# Engineering a nanobody against toxin RelE4

The target is toxin RelE4 from Pseudomonadota.

Target sequence: MHSLVWKKQALADLLKIVQHIAQDNPDAAEALADDIEAKVGKLREFPEMYNPGRKRGTRELVAHENYIVVYRVTVKRVDVLRVKHAAQQWP

Starting nanobody, numbered sequentially along the chain: QLQLVESGGGLVQAGGSLRLSCTASGSAKFSGWFRQGPGKEREFVAYIYIRLGMTYYADSVKGRFTISRDNAKNTLYLQMNSLKSEDTAVYYCAARGRGYRGDRVWGKGTRVTVSS

Nothing here has been measured in the laboratory; all structures and effects on binding are a model's predictions.

## CDR2 and the surrounding surface

The first candidate carries the nanobody mutations S31→P, in CDR1, and L52→V, in CDR2, and is expected to reduce affinity. Neither it nor the starting nanobody can be placed reliably on the target, so contacts cannot explain the difference. The starting design remains the parent sequence, which is replaced only when a candidate improves on it.

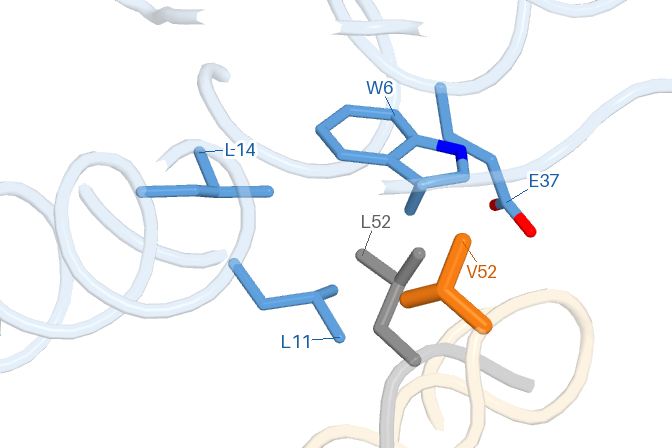
L52→V, with the old side chain in gray, the new one in orange, and target residues W6, L11, L14 and E37 in blue. These views use one predicted model apiece and draw its polar contacts as dashes; a bond that most other predictions lack is treated as absent in the text.

Y49→L and M54→L, made together in CDR2, are expected to enhance affinity greatly. A well-defined complex now emerges, with binder L49 against target A33 and binder L54 against target L11. The leucines plausibly suit these nonpolar helical sites, although neither mutation can be credited alone. Both enter the parent sequence.

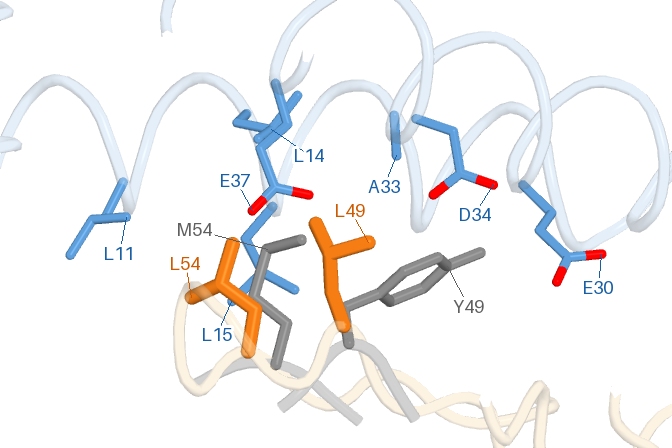
Y49→L and M54→L with target L11, L14, L15, A33 and E37.

For Y56→N, the prediction is a large reduction in affinity. The parent's tyrosine lies across target L15, V18, Q19 and A22, whereas the asparagine variant has no dependable binding position. A small polar amide probably cannot replace the ring's broad cover of this helix.

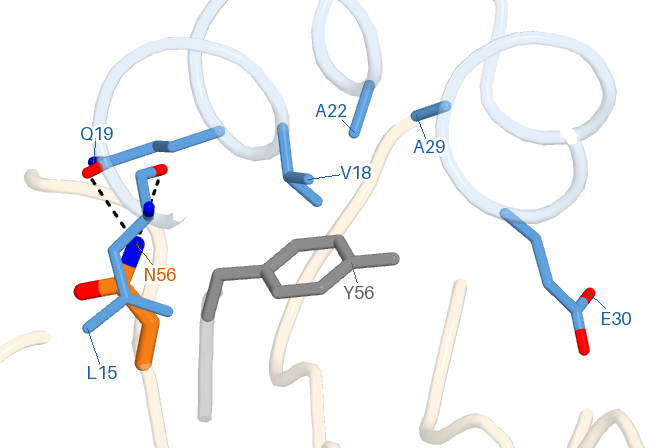
Y56→N with target L15, V18, Q19 and A22.

Pairing L52→I with the CDR3 mutation R104→P is expected to reduce affinity sharply. In the parent, L52 nestles against target W6, L11 and E37, and R104 forms salt bridges with target D27 and E30. The candidate's placement is uncertain. Isoleucine branches closer to the backbone, while proline removes a charge and restricts the loop; either could be responsible.

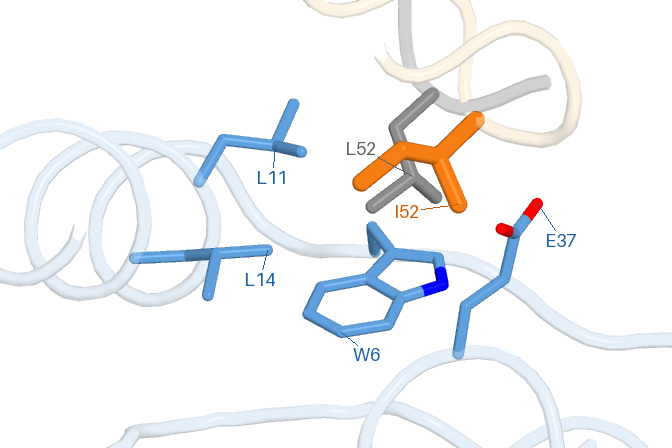
L52→I with target W6, L11, L14 and E37.

A candidate with Y56→W and R104→N has lower predicted affinity. Tryptophan keeps target V18 and Q19 but exchanges L15 and A22 for A33. Asparagine only grazes target E30, giving up the arginine's salt bridges, and binder R101 loses its bridge to target D35. New contacts from binder L49 to target E37 and binder R96 to target D34 apparently do not compensate.

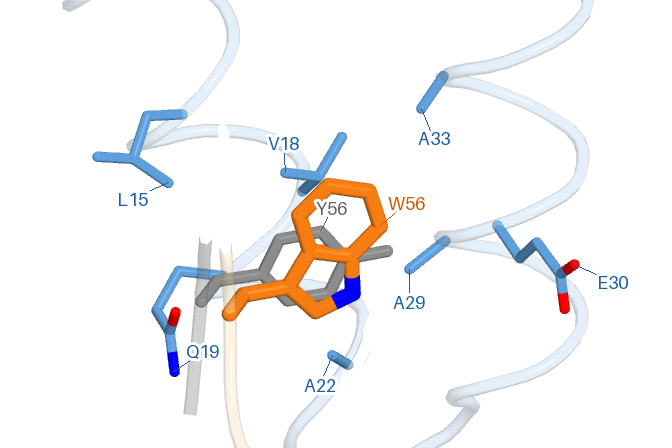
Y56→W with target L15, V18, Q19, A22 and A33.

The triple mutation L52→F, Y100→G and R104→F is expected to reduce affinity greatly, and yields no well-defined complex. The parent's Y100 rests on target D34 and hydrogen-bonds to target D35. Removing that side chain, crowding the site by target W6 and L11, or withdrawing the charge facing target D27 and E30 could each contribute.

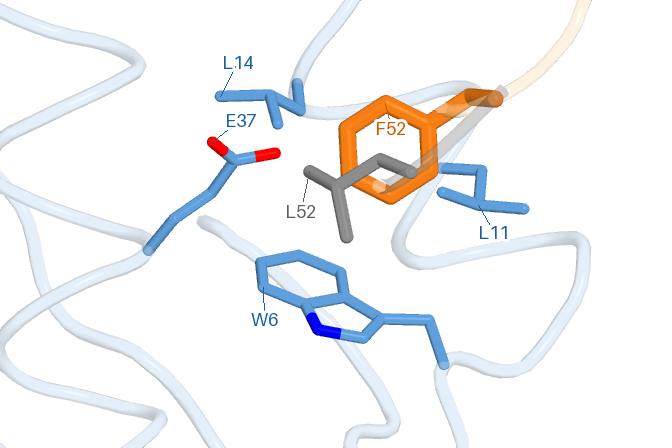
L52→F with target W6, L11, L14 and E37.

With Y56→H and R104→I, predicted affinity falls steeply, and the nanobody no longer docks convincingly. Histidine offers a smaller, more polar ring to target L15, V18, Q19 and A22, while isoleucine cannot form salt bridges with target D27 and E30. The effects cannot be separated.

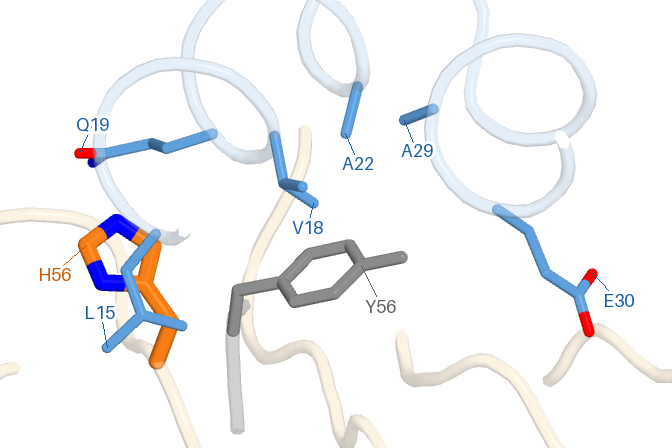
Y56→H with target L15, V18, Q19 and A22.

Y47→W, at the edge of CDR2, is expected to reduce affinity. Tryptophan retains the tyrosine's contact with target E30 and also reaches V18 and A33. However, binder L49 shifts from target A33 to E37, binder Y56 loses target V18, and binder F44 loses target A22. The larger ring seems to gain its contacts at its neighbors' expense.

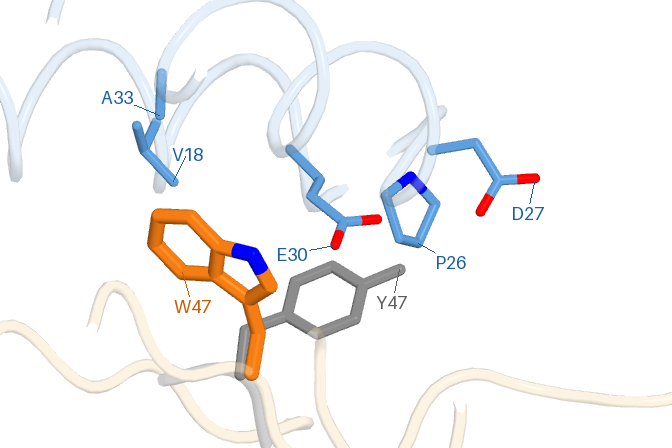
Y47→W with target V18, E30 and A33.

## CDR1 and the acidic helix

The CDR1 mutation F30→H is expected to enhance affinity. Phenylalanine has no persistent target contact, but histidine lies against target E30 and D34 and hydrogen-bonds to E30. Binder R96 also settles against that glutamate, while binder S31 loses its hydrogen bond to it. A compact ring that donates hydrogen bonds appears well suited to this acidic surface, and H30 joins the parent sequence.

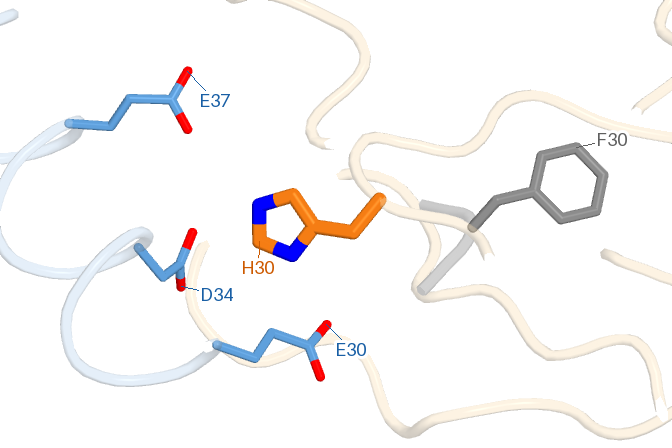
F30→H with target E30, D34 and E37.

Combining H30→Y with G97→P lowers predicted affinity. Like the earlier phenylalanine, tyrosine makes no lasting contact, so the histidine's interactions with target E30 and D34 disappear. Binder position 97 stays out of steady contact as either glycine or proline. Losing histidine is the likelier cause, though it is not tested alone here.

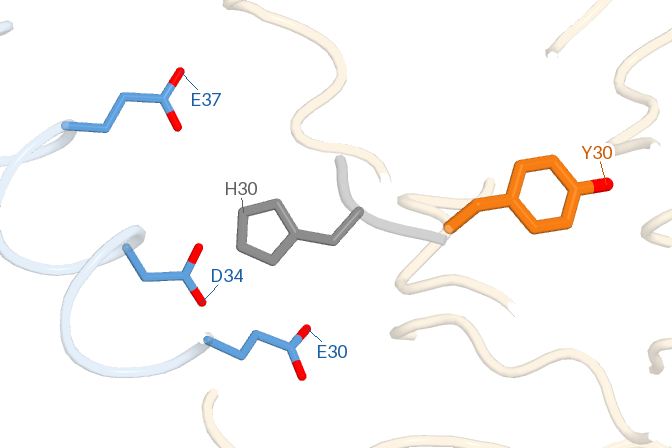
H30→Y with target E30, D34 and E37.

## Position 55 and the loops around it

Together, L54→Y, T55→K and Y56→K are expected to reduce affinity severely. In the parent, L54 meets target L11, L14 and L15, T55 brushes target L15, and Y56 covers target V18, Q19 and A22. The candidate cannot be positioned with confidence. A bulkier ring and charged lysines probably fit this largely nonpolar patch poorly.

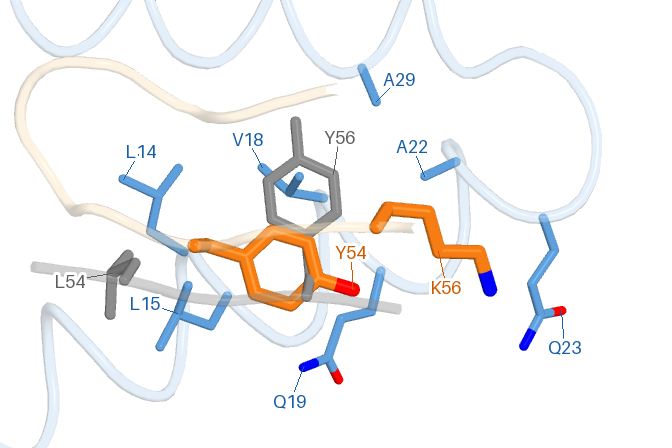
L54→Y and Y56→K with target L14, L15, V18, Q19 and A22.

The candidate bearing T55→V, Y56→A and Y100→A is predicted to lose affinity. Valine, like threonine, only skims the target. Binder A56 keeps target Q19 but not V18 or A22, and binder A100 lacks the tyrosine's contacts with target D35 and A38. Among other shifts, binder H30 moves its hydrogen bond from target E30 to D34, and binder L52 leaves target L11. These losses seem to outweigh gains such as a salt bridge from binder R96 to target D27.

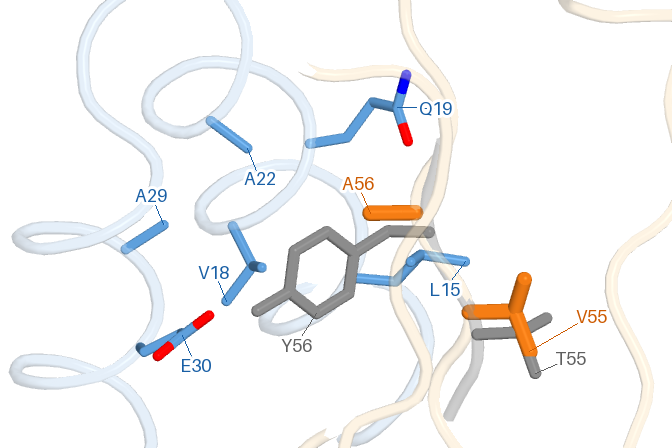
Y56→A and T55→V with target L15, V18, Q19 and A22.

Introducing K29→R, T55→A and G97→P is expected to enhance affinity. Direct contacts change little: arginine keeps the lysine's salt bridge with target D34, alanine remains at the fringe of target L15, and proline has no steady partner. Binder H30, however, now hydrogen-bonds to target D34 as well as E30. A subtle adjustment of the loops may explain the gain, but no single mutation can claim it. All three pass into the parent sequence.

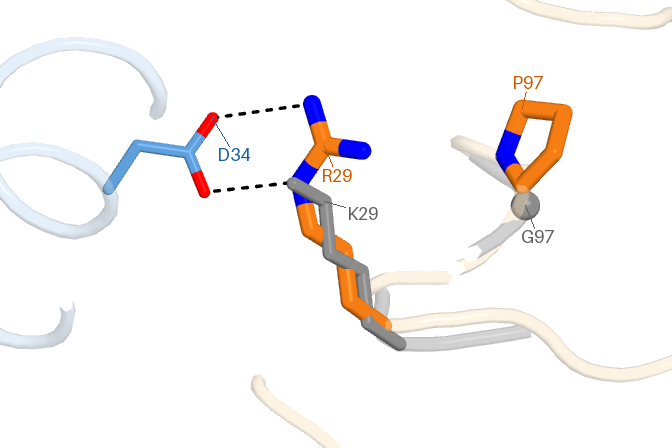
K29→R and G97→P with target D34.

## The leucines and arginines of CDR2 and CDR3

L52→R with R104→H brings a large drop in predicted affinity, leaving the binding arrangement unresolved. Arginine puts a charge where leucine meets target W6 and L11, albeit near the acidic E37. Histidine, short and mostly neutral, is probably a poor substitute in the salt bridges to target D27 and E30.

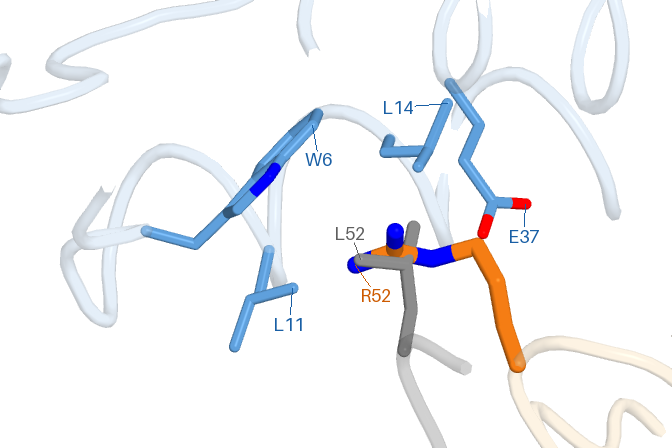
L52→R with target W6, L11, L14 and E37.

L52→V and R104→G are also expected to reduce affinity greatly, again without a reliable complex. Valine has less reach toward target W6, L11 and E37, and glycine offers no side chain to target D27 and E30. Because neither binder position is ever mutated alone, their individual importance remains an inference.

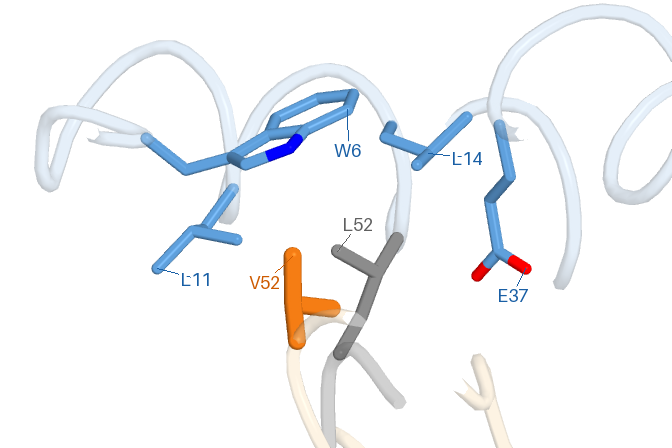
L52→V with target W6, L11, L14 and E37.

The single mutation R96→Y is expected to reduce affinity sharply. Tyrosine still touches target E30 but cannot reproduce the arginine's salt bridge. Binder H30 and Y47 also lose their hydrogen bonds to that glutamate, suggesting that the ring disrupts a whole polar network.

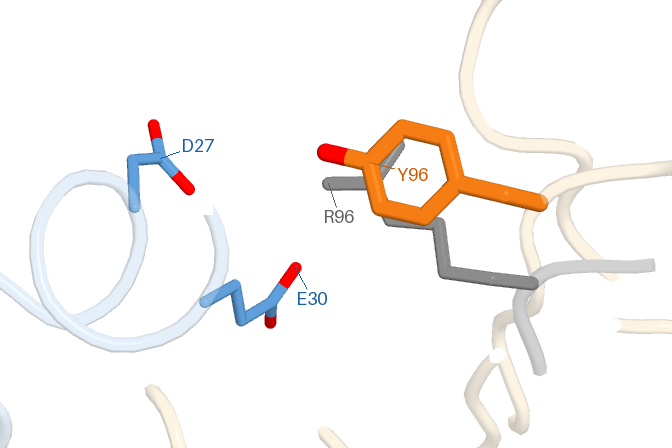
R96→Y with target D27 and E30.

A55→R leaves predicted affinity essentially unchanged. Either side chain makes only glancing contact with target L15. Salt bridges appear from binder R96 to target D27 and binder R101 to target D34, while binder H30 fits less closely against D34. With no net advantage, the parent sequence keeps alanine.

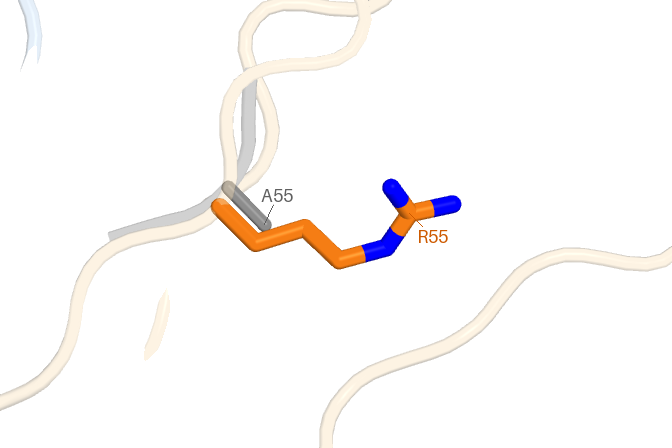
A55→R, with no target residue close enough to be drawn.

Y47→H combined with R96→S is expected to reduce affinity. Histidine stays against target E30 without the tyrosine's hydrogen bond, serine replaces the salt bridge to E30 with a hydrogen bond, and binder H30 loses hold of the same residue. Serine's polar contact may help explain why the decline is milder than with R96→Y.

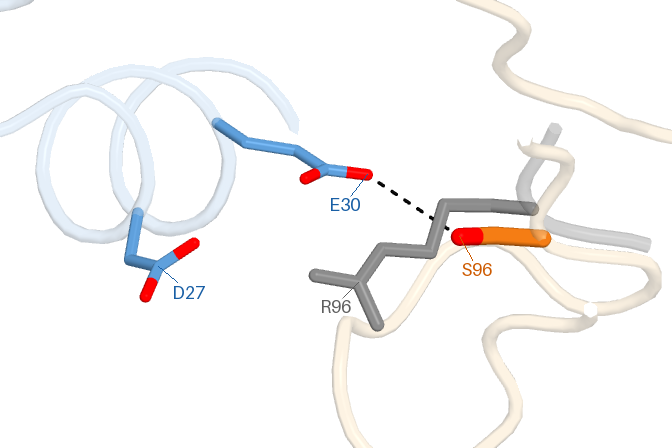
R96→S with target D27 and E30.

With L49→V, R51→Y and A55→M, predicted affinity declines. Valine only just reaches target A33, where leucine sits snugly, and tyrosine touches target E37 without the arginine's salt bridge. Methionine remains peripheral to target L15. Binder L52 also loses target E37, and binder H30 its hydrogen bond to target E30. Looser packing and lost charge pairing are both plausible causes.

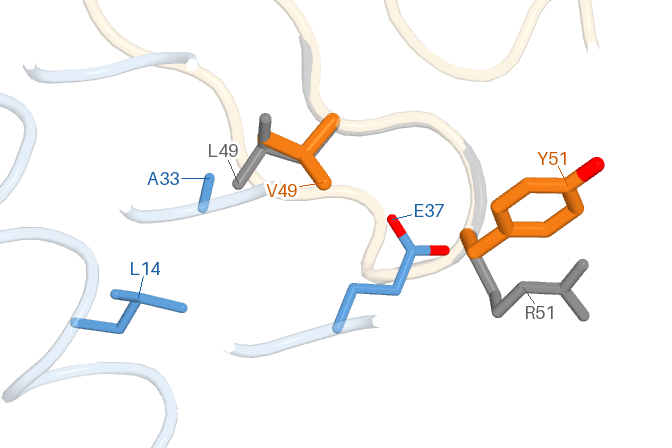
R51→Y and L49→V with target L14, A33 and E37.

## The whole interface

The best design carries K29→R, F30→H, Y49→L, M54→L, T55→A and G97→P. It forms a confidently modelled complex, and its predicted affinity is far above that of the starting nanobody.

Final sequence: QLQLVESGGGLVQAGGSLRLSCTASGSARHSGWFRQGPGKEREFVAYILIRLGLAYYADSVKGRFTISRDNAKNTLYLQMNSLKSEDTAVYYCAARPRGYRGDRVWGKGTRVTVSS

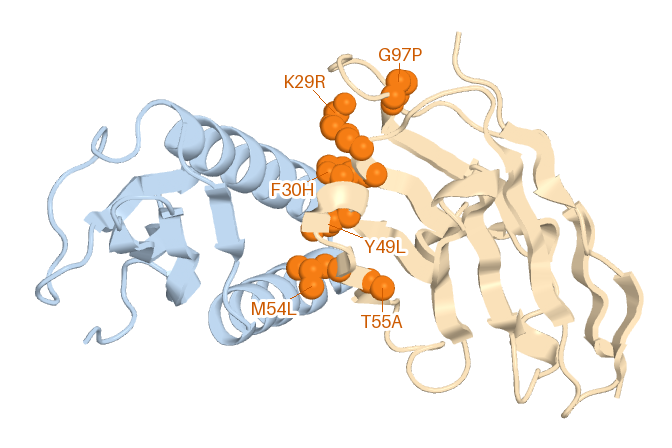
The final complex, with the target in pale blue, the binder in pale orange and side chains that differ from the start as orange spheres.

On RelE4's nonpolar surface, the predictions favor leucine at binder positions 49, 52 and 54, covering target A33, W6, L11, L14 and L15. They also favor tyrosine at binder position 56, across target V18, Q19 and A22. Binder F44, Y57, D59 and K62 extend the interface around target Q19, A22, Q23 and P26, though no candidate tests them.

On the acidic surface, they favor positive charges and hydrogen-bond donors. Binder H30, Y47 and R96 converge on target E30, and binder R104 bridges target D27 and E30. Binder R29 and H30 engage target D34, while binder R51 pairs with target E37.

Binder position 55 appears tolerant, but extra charge there brings no predicted gain. The single mutations argue against tryptophan at binder position 47, asparagine at 56 and tyrosine at 96. The combined mutations suggest, less directly, avoiding any reshaping of the interface leucines or removal of H30, R51 or R104.